# Reading a nanobody interface on 17114_t:CDS:1

A tryptophan closes the target sequence, and its broad ring borders a site made of hydrophobic strand residues and a short acidic turn. The target is 17114_t:CDS:1 from Glomeromycetes, possibly just one domain of that protein, and the binder is a 118-residue nanobody.

Target sequence: MSVETSVSAPPPPISRYGNINSIKPIPIQRSGTLTIKELRPWIRGFDITCIILQHLSRRILKTQQEVELHSFLVADETAVCTLVIWENGQHYRGGDIIHITHGETRVHEGSLELTVNKNFGKIKIIDW

Starting nanobody: QVQLQESGGGLVQAGGSLRLSCAASGTTSRIQDSGWYRQAPGKEREFVATILSGGITVYADSVKGRFTISRDNAKNTVYLQMNSLKPEDTAVYYCAVVARTNRIRIYWGQGTQVTVSS

The two are predicted to dock like this:
């Protein structure tokens, strides 16, 4: 039930919410073709087409096997965002137009990131 | 087809300014994004700036505050105003547009040389 009430108690520091705030929301299914402006945090199952503007970074996640993540600045006609992919980052260059199926979004360090479902997602460079 | 003609490049002293233009012509297209990339000798082509159809502008960090992209829709021309030029800005500058006709495609200009001397 709701407990939004008192003005006399200060809110706890953000660090006290760390464990609760670290719980990943259940992503909402959003089928169909989206533009970058339409992206919201924690949605999945959409298609999107964009151009890669530039490679932003390469980073290594600590796992049982090291996983190399590449991030890119991407754009469509509506907005820009960060795309993060975990395979074949060297394939993509500024100027490539890509089509993503089974796209997903997440929040990482306070920022929305576009990514691709590990099981069903695909990235295709449109060479037309 | 879309054809792009860049102009406005040249030799300039450090601290100077240049304005690049990119005029689009050719067959019917719906241009979504217009922008600039550059390539210096021995380096990969890199992003400089783009302007989206809604007017949102995006810049590479290396040029923010010094370069301004703008567009004249009536003339199908995009501009890059380059101020406070540095020797590291020396490159061939390419205009690029993304257009959605039957298919989404990117079109490239032939490039214009910008040389910034110390």
């Amino acid at each position: 039930m709701s407990v939004e009430t008192s003005v006399s108690a200060p809110p706890p520091p953000i660090s006290r919410y760390g464990n609760i705030n670290s719980i990943k929301p259940i992503p909402i299914q959003r089928s169909g073709t989206l533009t970058i402006k339409e992206l919201r945090p924690w949605i999945r199952g959409f298609d999107i087409t964009c151009i890669i503007l530039q490679h932003l970074s390469r980073r290594i996640l600590k796992t049982q096997q090291e996983v190399e993540l590449h991030s890119f600045l991407v754009a469509d006609e509506t907005a820009v965002c960060t795309l993060v992919i975990w395979e074949n980052g060297q394939h993509y260059r500024g100027g490539d137009i890509i089509h993503i199926t089974h796209g997903e979004t997440r929040v990482h360090e306070g920022s929305l990131e576009l990514t691709v479902n590990k099981n069903f997602g695909k990235i295709k460079i449109i060479d037309w | 087809q879309v054809q792009l003609q860049e102009s406005g490049g040249g030799l300039v002293q450090a601290g100077g300014s240049l304005r690049l233009s990119c005029a689009a012509s050719g067959t019917t297209s719906r241009i979504q994004d217009s922008g600039w990339y550059r390539q210096a000798p021995g380096k990969e082509r890199e992003f400089v700036a783009t302007i989206l159809s809604g007017g949102i502008t995006v810049y590479a960090d290396s040029v923010k505050g010094r370069f301004t992209i703008s567009r004249d829709n009536a003339k199908n021309t995009v501009y890059l105003q380059m101020n406070s030029l540095k020797p590291e800005d020396t490159a061939v500058y390419y205009c690029a547009v993304v257009a959605r006709t039957n298919r989404i495609r990117i079109y490239w200009g032939q490039g214009t040389q910008v040389t910034v001397s110390s």

Every structure and binding outcome here comes from computation, not measurement. Numbering runs sequentially along each chain rather than following an antibody scheme. Each round edits the working design, the best so far, and is compared with it.

At the start, the nanobody's CDR3 loop lies against the target's Thr49, Gly95, Ile97 and Trp128. CDR1 and CDR2 meet the turn around target Glu77, while framework aromatics cover target Leu53, Gln54, Gly94 and Gly95.

## CDR3 beside the terminal tryptophan

Round 1 makes I106E, and the design ranks worse. The binder's Ile106 rests on target Gly95 and Ile97; glutamate keeps Ile97 and reaches Trp128 but leaves Gly95. A carboxylate is probably a poor cover for this largely nonpolar surface.

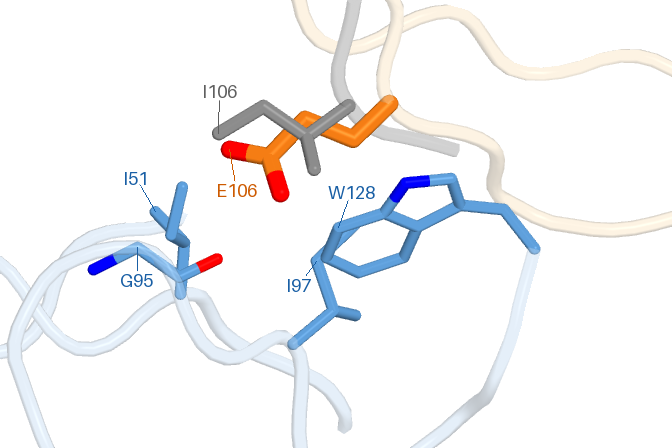
I106E near target Gly95, Ile97 and Trp128, with the old side chain in gray, the new one in orange and target residues in blue. These views use one predicted model apiece and draw its polar contacts as dashes; the text counts only contacts that most of the models share.

With T50S+R105D in round 2, the design ranks far worse, and no reliable pose emerges. Before the edits, binder Thr50 touches target Leu53, while Arg105 lies against target Trp128 and hydrogen-bonds to its backbone. Serine lacks threonine's methyl group, and aspartate is short and oppositely charged, so either could be responsible.

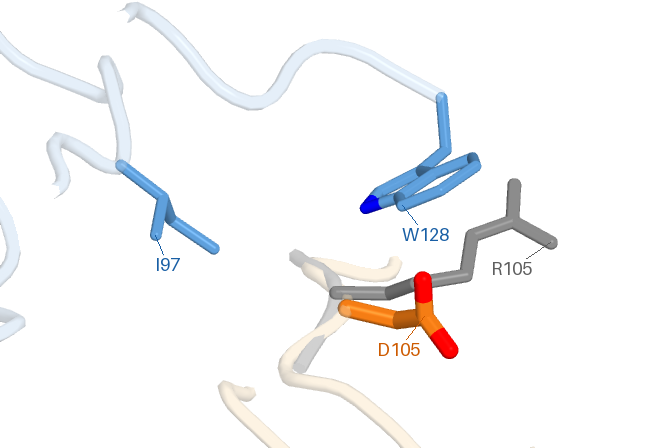
R105D beside target Ile97 and Trp128.

## The acidic turn and its neighbors

Round 3 introduces S53R+I56T, which is expected to be a stronger binder. The binder's Ser53 hydrogen-bonds to the backbone of target Glu77, whereas arginine lies along that residue and forms a salt bridge with it. At binder position 56, isoleucine only grazes target Thr78, and threonine makes no lasting contact. Charge pairing is the likely gain, though the edits are not separated. Both enter the working design.

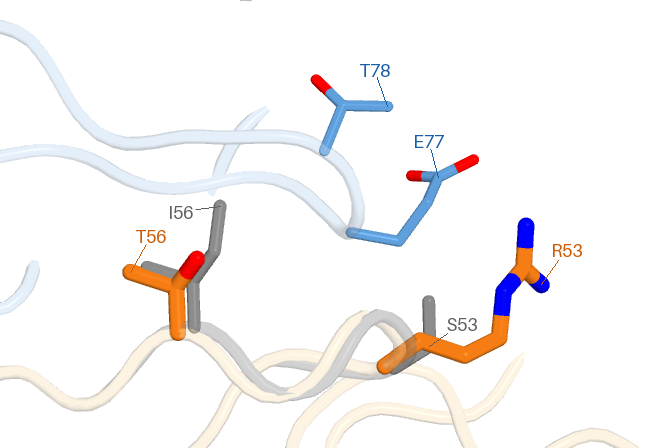
S53R+I56T with target Glu77 and Thr78.

D33E+L52P, in round 4, ranks far worse. Binder Asp33 only brushes target Ile51, Ala75, Asp76 and Glu77, and Leu52 sits on target Ala79; after the edits, the complex cannot be modelled with confidence. Proline may distort CDR2, and glutamate may push negative charge closer to the acidic turn.

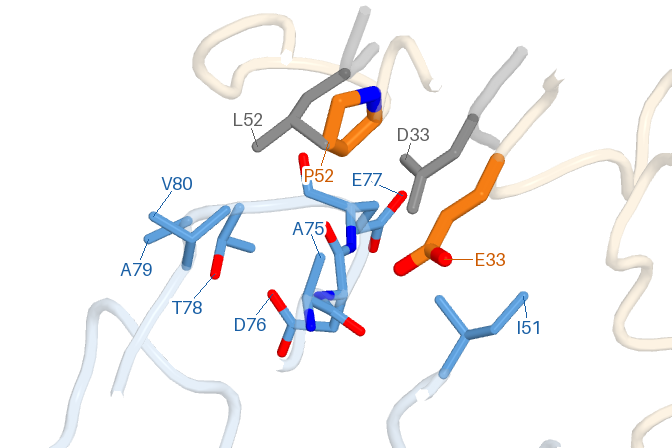
D33E+L52P near target Ile51 and the stretch from Ala75 to Val80.

Round 5 tries L52I+R53N, and a much weaker binder is expected. Isoleucine keeps target Ala79 and adds Thr78. Asparagine still touches target Glu77 but cannot form the salt bridge, and binder Ile104 also loses target Thr49. The result fits a role for the positive charge, although isoleucine's different branching could matter too.

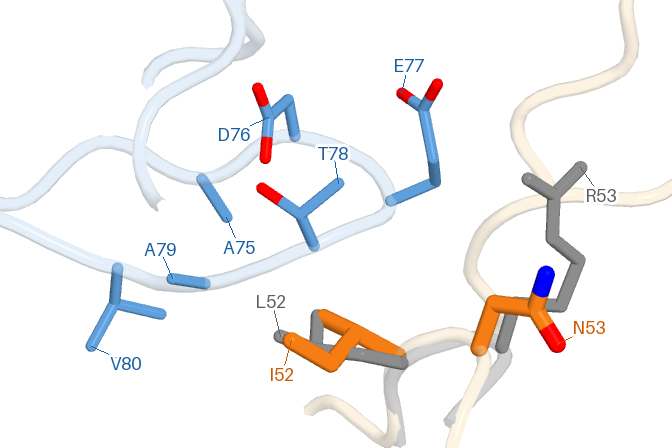
L52I+R53N against target Glu77, Thr78 and Ala79.

## The flanks of the site

Round 6 combines V58N+I104L and ranks far worse, with no dependable pose. In the working design, binder Val58 lightly touches target Leu53, Leu73 and Val80, and Ile104 presses on target Thr49 and Ile97. A polar amide may sit badly beside the first patch, or leucine may have the wrong shape for the second.

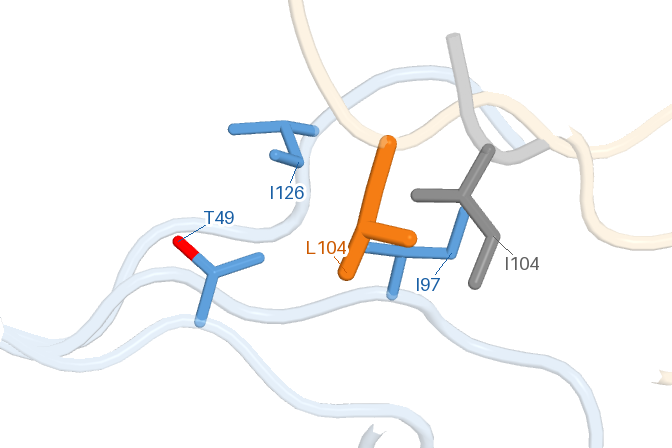
I104L beside target Thr49, Ile97 and Ile126.

For V58R+Y59F in round 7, the expectation is a much weaker binder. Again the pose is uncertain. Binder Tyr59 has no consistent target contact to lose, so suspicion falls on the long, charged arginine facing target Leu53, Leu73 and Val80. An effect of the missing hydroxyl on the nanobody itself remains possible.

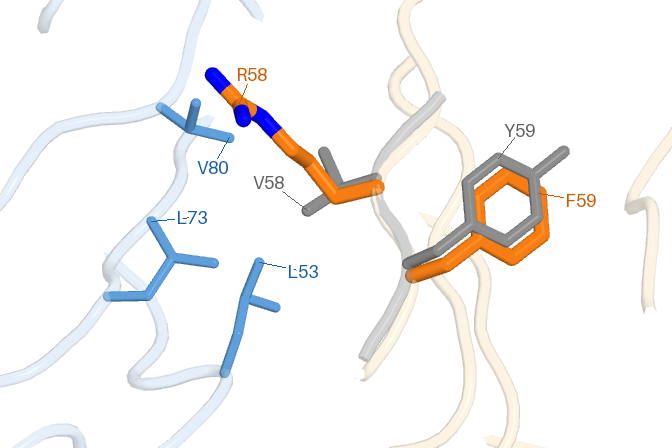
V58R+Y59F near target Leu53, Leu73 and Val80.

## Where CDR1 and CDR3 meet the strands

Round 8 makes the single edit D33L, which ranks better. Where aspartate barely reaches the target, leucine settles against its Ile51, Ala75 and Asp76. Binder Tyr37 also gains hydrogen bonds to the backbone of target Ile52, Leu53 and Gly95. Removing a negative charge from beside hydrophobic and acidic residues plausibly lets the surfaces close up. Leu33 is carried forward.

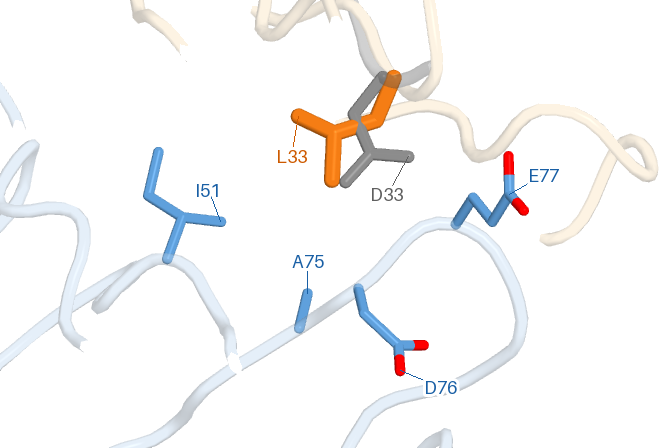
D33L among target Ile51, Ala75, Asp76 and Glu77.

N102G+I104T follows in round 9 and is expected to be a stronger binder. Neither residue at binder position 102 holds a steady target contact, and threonine touches target Thr49 and Ile97 just as isoleucine does. Binder Val58 loses its contact with target Val80. These contacts do not explain the gain. Both edits join the working design.

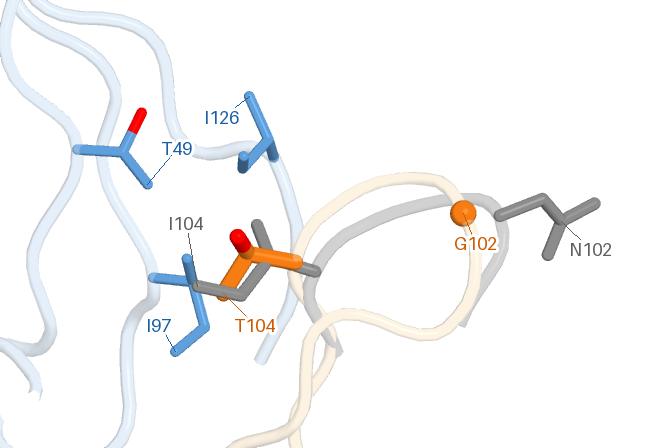
N102G+I104T with target Thr49, Ile97 and Ile126.

In round 10, Q32L ranks about the same. Glutamine and leucine both lie against target Glu77, which suggests that this contact does not depend on the amide. The binder keeps Gln32.

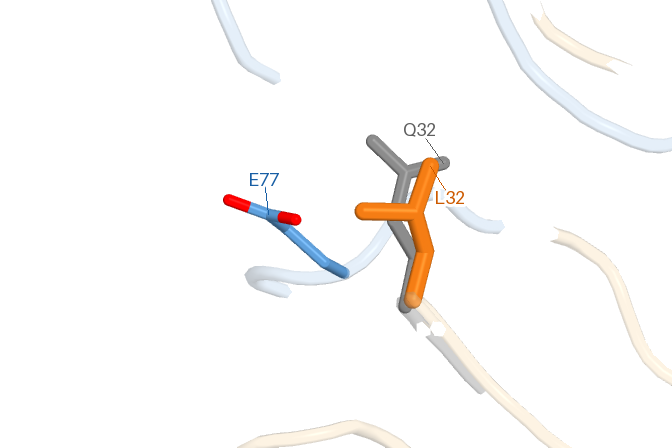
Q32L next to target Glu77.

Round 11 tests L33Q+G102N, leaving the ranking essentially unchanged. Glutamine only skims target Ile51, Leu53, Ala75 and Asp76, and binder position 102 still makes no steady contact. Binder Tyr37 trades its backbone hydrogen bonds for packing on target Gly95, while Glu44 and Val58 pick up target Arg93 and Val80. Since a neutral polar residue is tolerated in this pair, losing the charge may be much of the benefit of D33L. The working design retains Leu33 and Gly102.

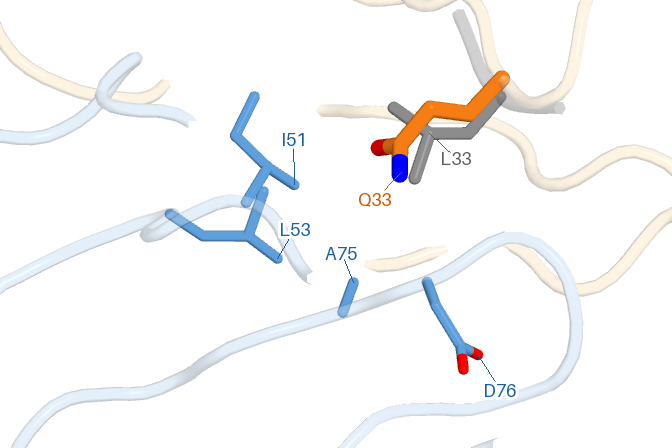
L33Q near target Ile51, Leu53, Ala75 and Asp76.

## Between the turn and the Ile97 patch

Round 12 brings L52W+T104F, and the design ranks far worse. By now, binder Leu52 touches both Glu77 and Ala79 on the target. Tryptophan leaves Ala79 for Ala75, Asp76 and Glu77, hydrogen-bonding to the Asp76 backbone, while phenylalanine keeps target Ile97 but loses Thr49. The pose shifts, pulling binder Leu33 off target Ala75 and Asp76 and breaking Tyr37's bond to target Gly95. The added bulk seems to displace more than it gains.

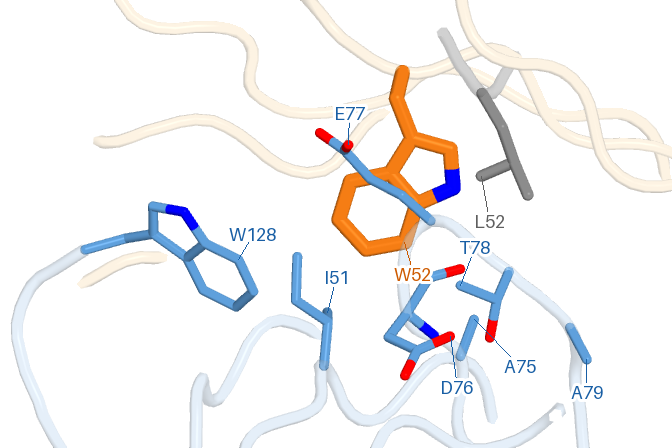
L52W with target Ala75, Asp76, Glu77 and Ala79.

L52F+I106E, in round 13, is expected to be a much weaker binder. The nanobody docks differently, with phenylalanine on target Asp76 and Glu77 and off Ala79. In the working design, Ile106 covers target Gly95, Ile97, Asp127 and Trp128 and makes a backbone hydrogen bond to Asp127; glutamate touches only Gly94. I106E is already unfavorable alone in round 1, so the ring's share is uncertain.

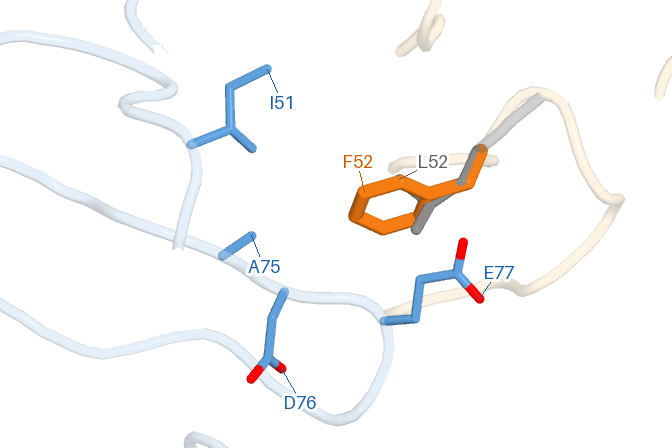
L52F near target Asp76 and Glu77, with the old binder laid onto the new pose.

Round 14 applies T104K+I106V and ranks worse. Lysine preserves the contacts with target Thr49 and Ile97, but valine keeps only Ile97 from isoleucine's wider footprint. Binder Val98 also loses target Ile97, although Val58 regains target Val80. Valine may simply be too short to span the patch, though lysine could contribute.

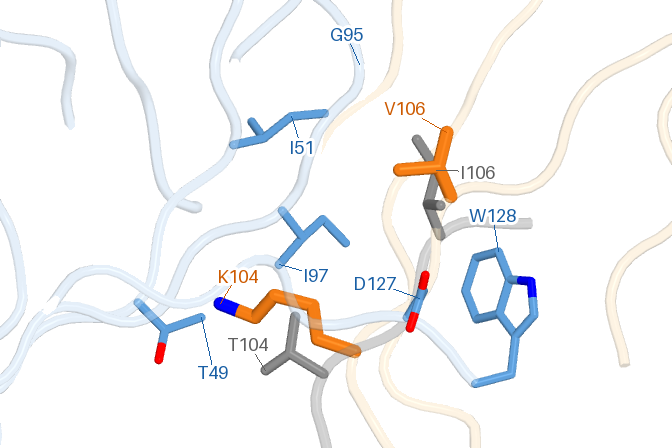
T104K+I106V against target Thr49, Gly95, Ile97 and Trp128.

With T104Y+I106V in round 15, the design ranks far worse. Tyrosine also touches target Thr49 and Ile97, and the losses at binder positions 106 and 98 recur. Only position 104 differs from the previous variant, so tyrosine appears less welcome than lysine, perhaps because a rigid ring is harder to accommodate.

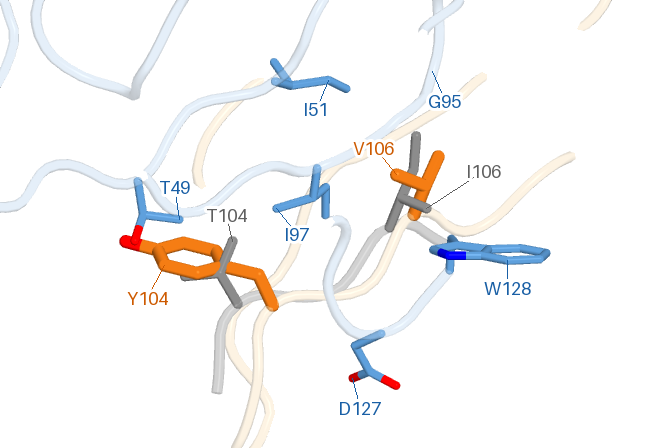
T104Y+I106V against target Thr49, Gly95, Ile97 and Trp128.

## Around the target's Ile51

Round 16 makes V98A, and a weaker binder is expected. Binder Val98 bridges target Ile51 and Ile97, but alanine reaches only Ile51. Binder Leu33 loses target Ala75 and Asp76, and Thr104 loses target Thr49, though Val58 gains target Val80. Valine's two methyl groups apparently help seat the neighboring contacts.

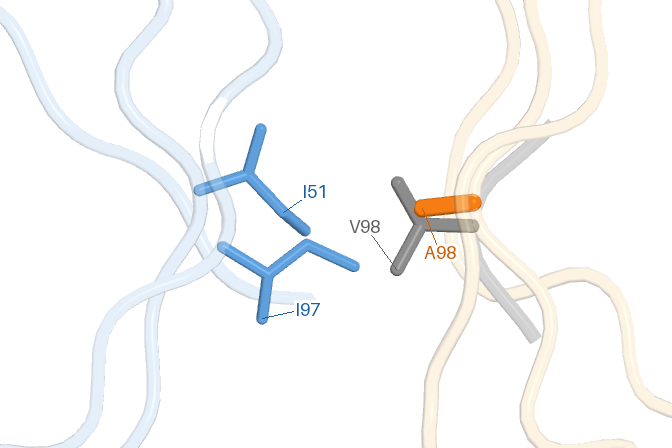
V98A with target Ile51 and Ile97.

L33W ranks worse in round 17. Tryptophan keeps target Ile51 and adds Leu53, but gives up Ala75 and Asp76. Binder Thr50 and Thr104 come off target Leu53 and Thr49. New contacts from binder Arg53, Val58 and Arg105 to the target's Glu77 backbone, Val80 and Asp127 do not compensate. The ring is probably too large for the space that leucine fills.

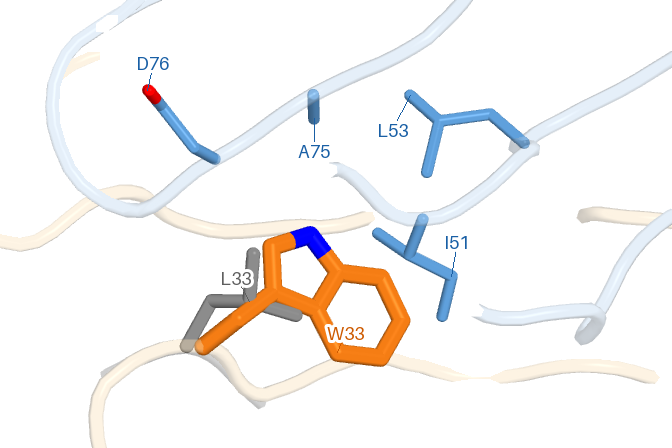
L33W near target Ile51, Leu53, Ala75 and Asp76, with the old binder laid onto the new pose.

Round 18 pairs L52P+V98A, which ranks far worse and yields no trustworthy pose. Binder Leu52 and Val98 otherwise hold target Glu77 and Ala79, and Ile51 and Ile97, respectively. Because V98A alone preserves a pose, proline is implicated here, consistent with round 4.

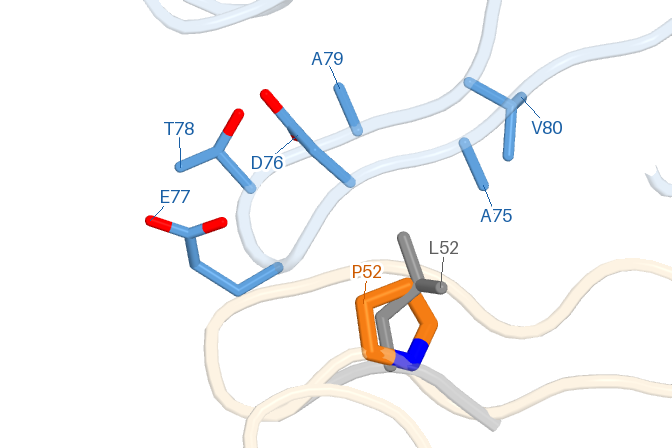
L52P beside the target stretch from Ala75 to Val80.

## What this target wants

The best design is the one from round 9, carrying D33L+S53R+I56T+N102G+I104T. It ranks far better than the start, and its interface is predicted with confidence.

Final nanobody: QVQLQESGGGLVQAGGSLRLSCAASGTTSRIQLSGWYRQAPGKEREFVATILRGGTTVYADSVKGRFTISRDNAKNTVYLQMNSLKPEDTAVYYCAVVARTGRTRIYWGQGTQVTVSS

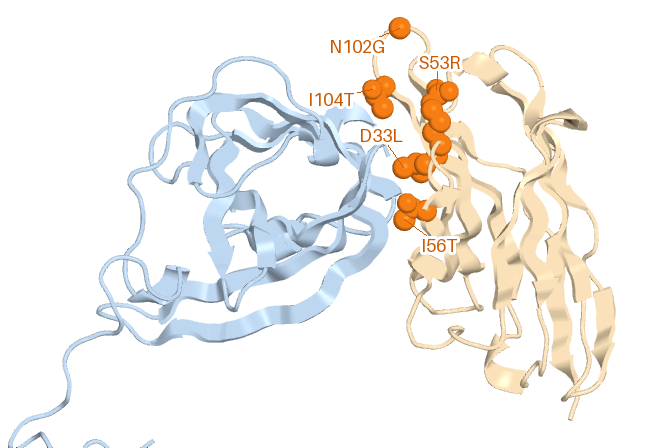
The final complex, with the target in pale blue, the binder in pale orange and side chains that differ from the start as orange spheres.

The predictions favor medium-sized aliphatic side chains over the target's hydrophobic core: binder Leu33 on Ile51 and Ala75, Val98 between Ile51 and Ile97, and Ile106 reaching from Gly95 to Trp128. Position 33 appears to accept glutamine too, and position 104 seems to suit a compact, branched residue such as threonine.

At the acidic turn, they favor binder Arg53 pairing with target Glu77, beside Leu52 on target Ala79. Binder position 32 accepts glutamine or leucine. The framework also contributes in the model: Tyr37 and Arg45 hydrogen-bond to target backbone, Glu44 pairs with target Arg93, and Phe47 and Trp108 add packing, though none of these is edited.

The predictions argue against negative charge at binder positions 33 and 106, tryptophan at 33 and a smaller residue at 98. On evidence from paired edits, they also disfavor proline at 52, aromatic rings at 52 or 104, valine at 106 and polar or charged residues at 58.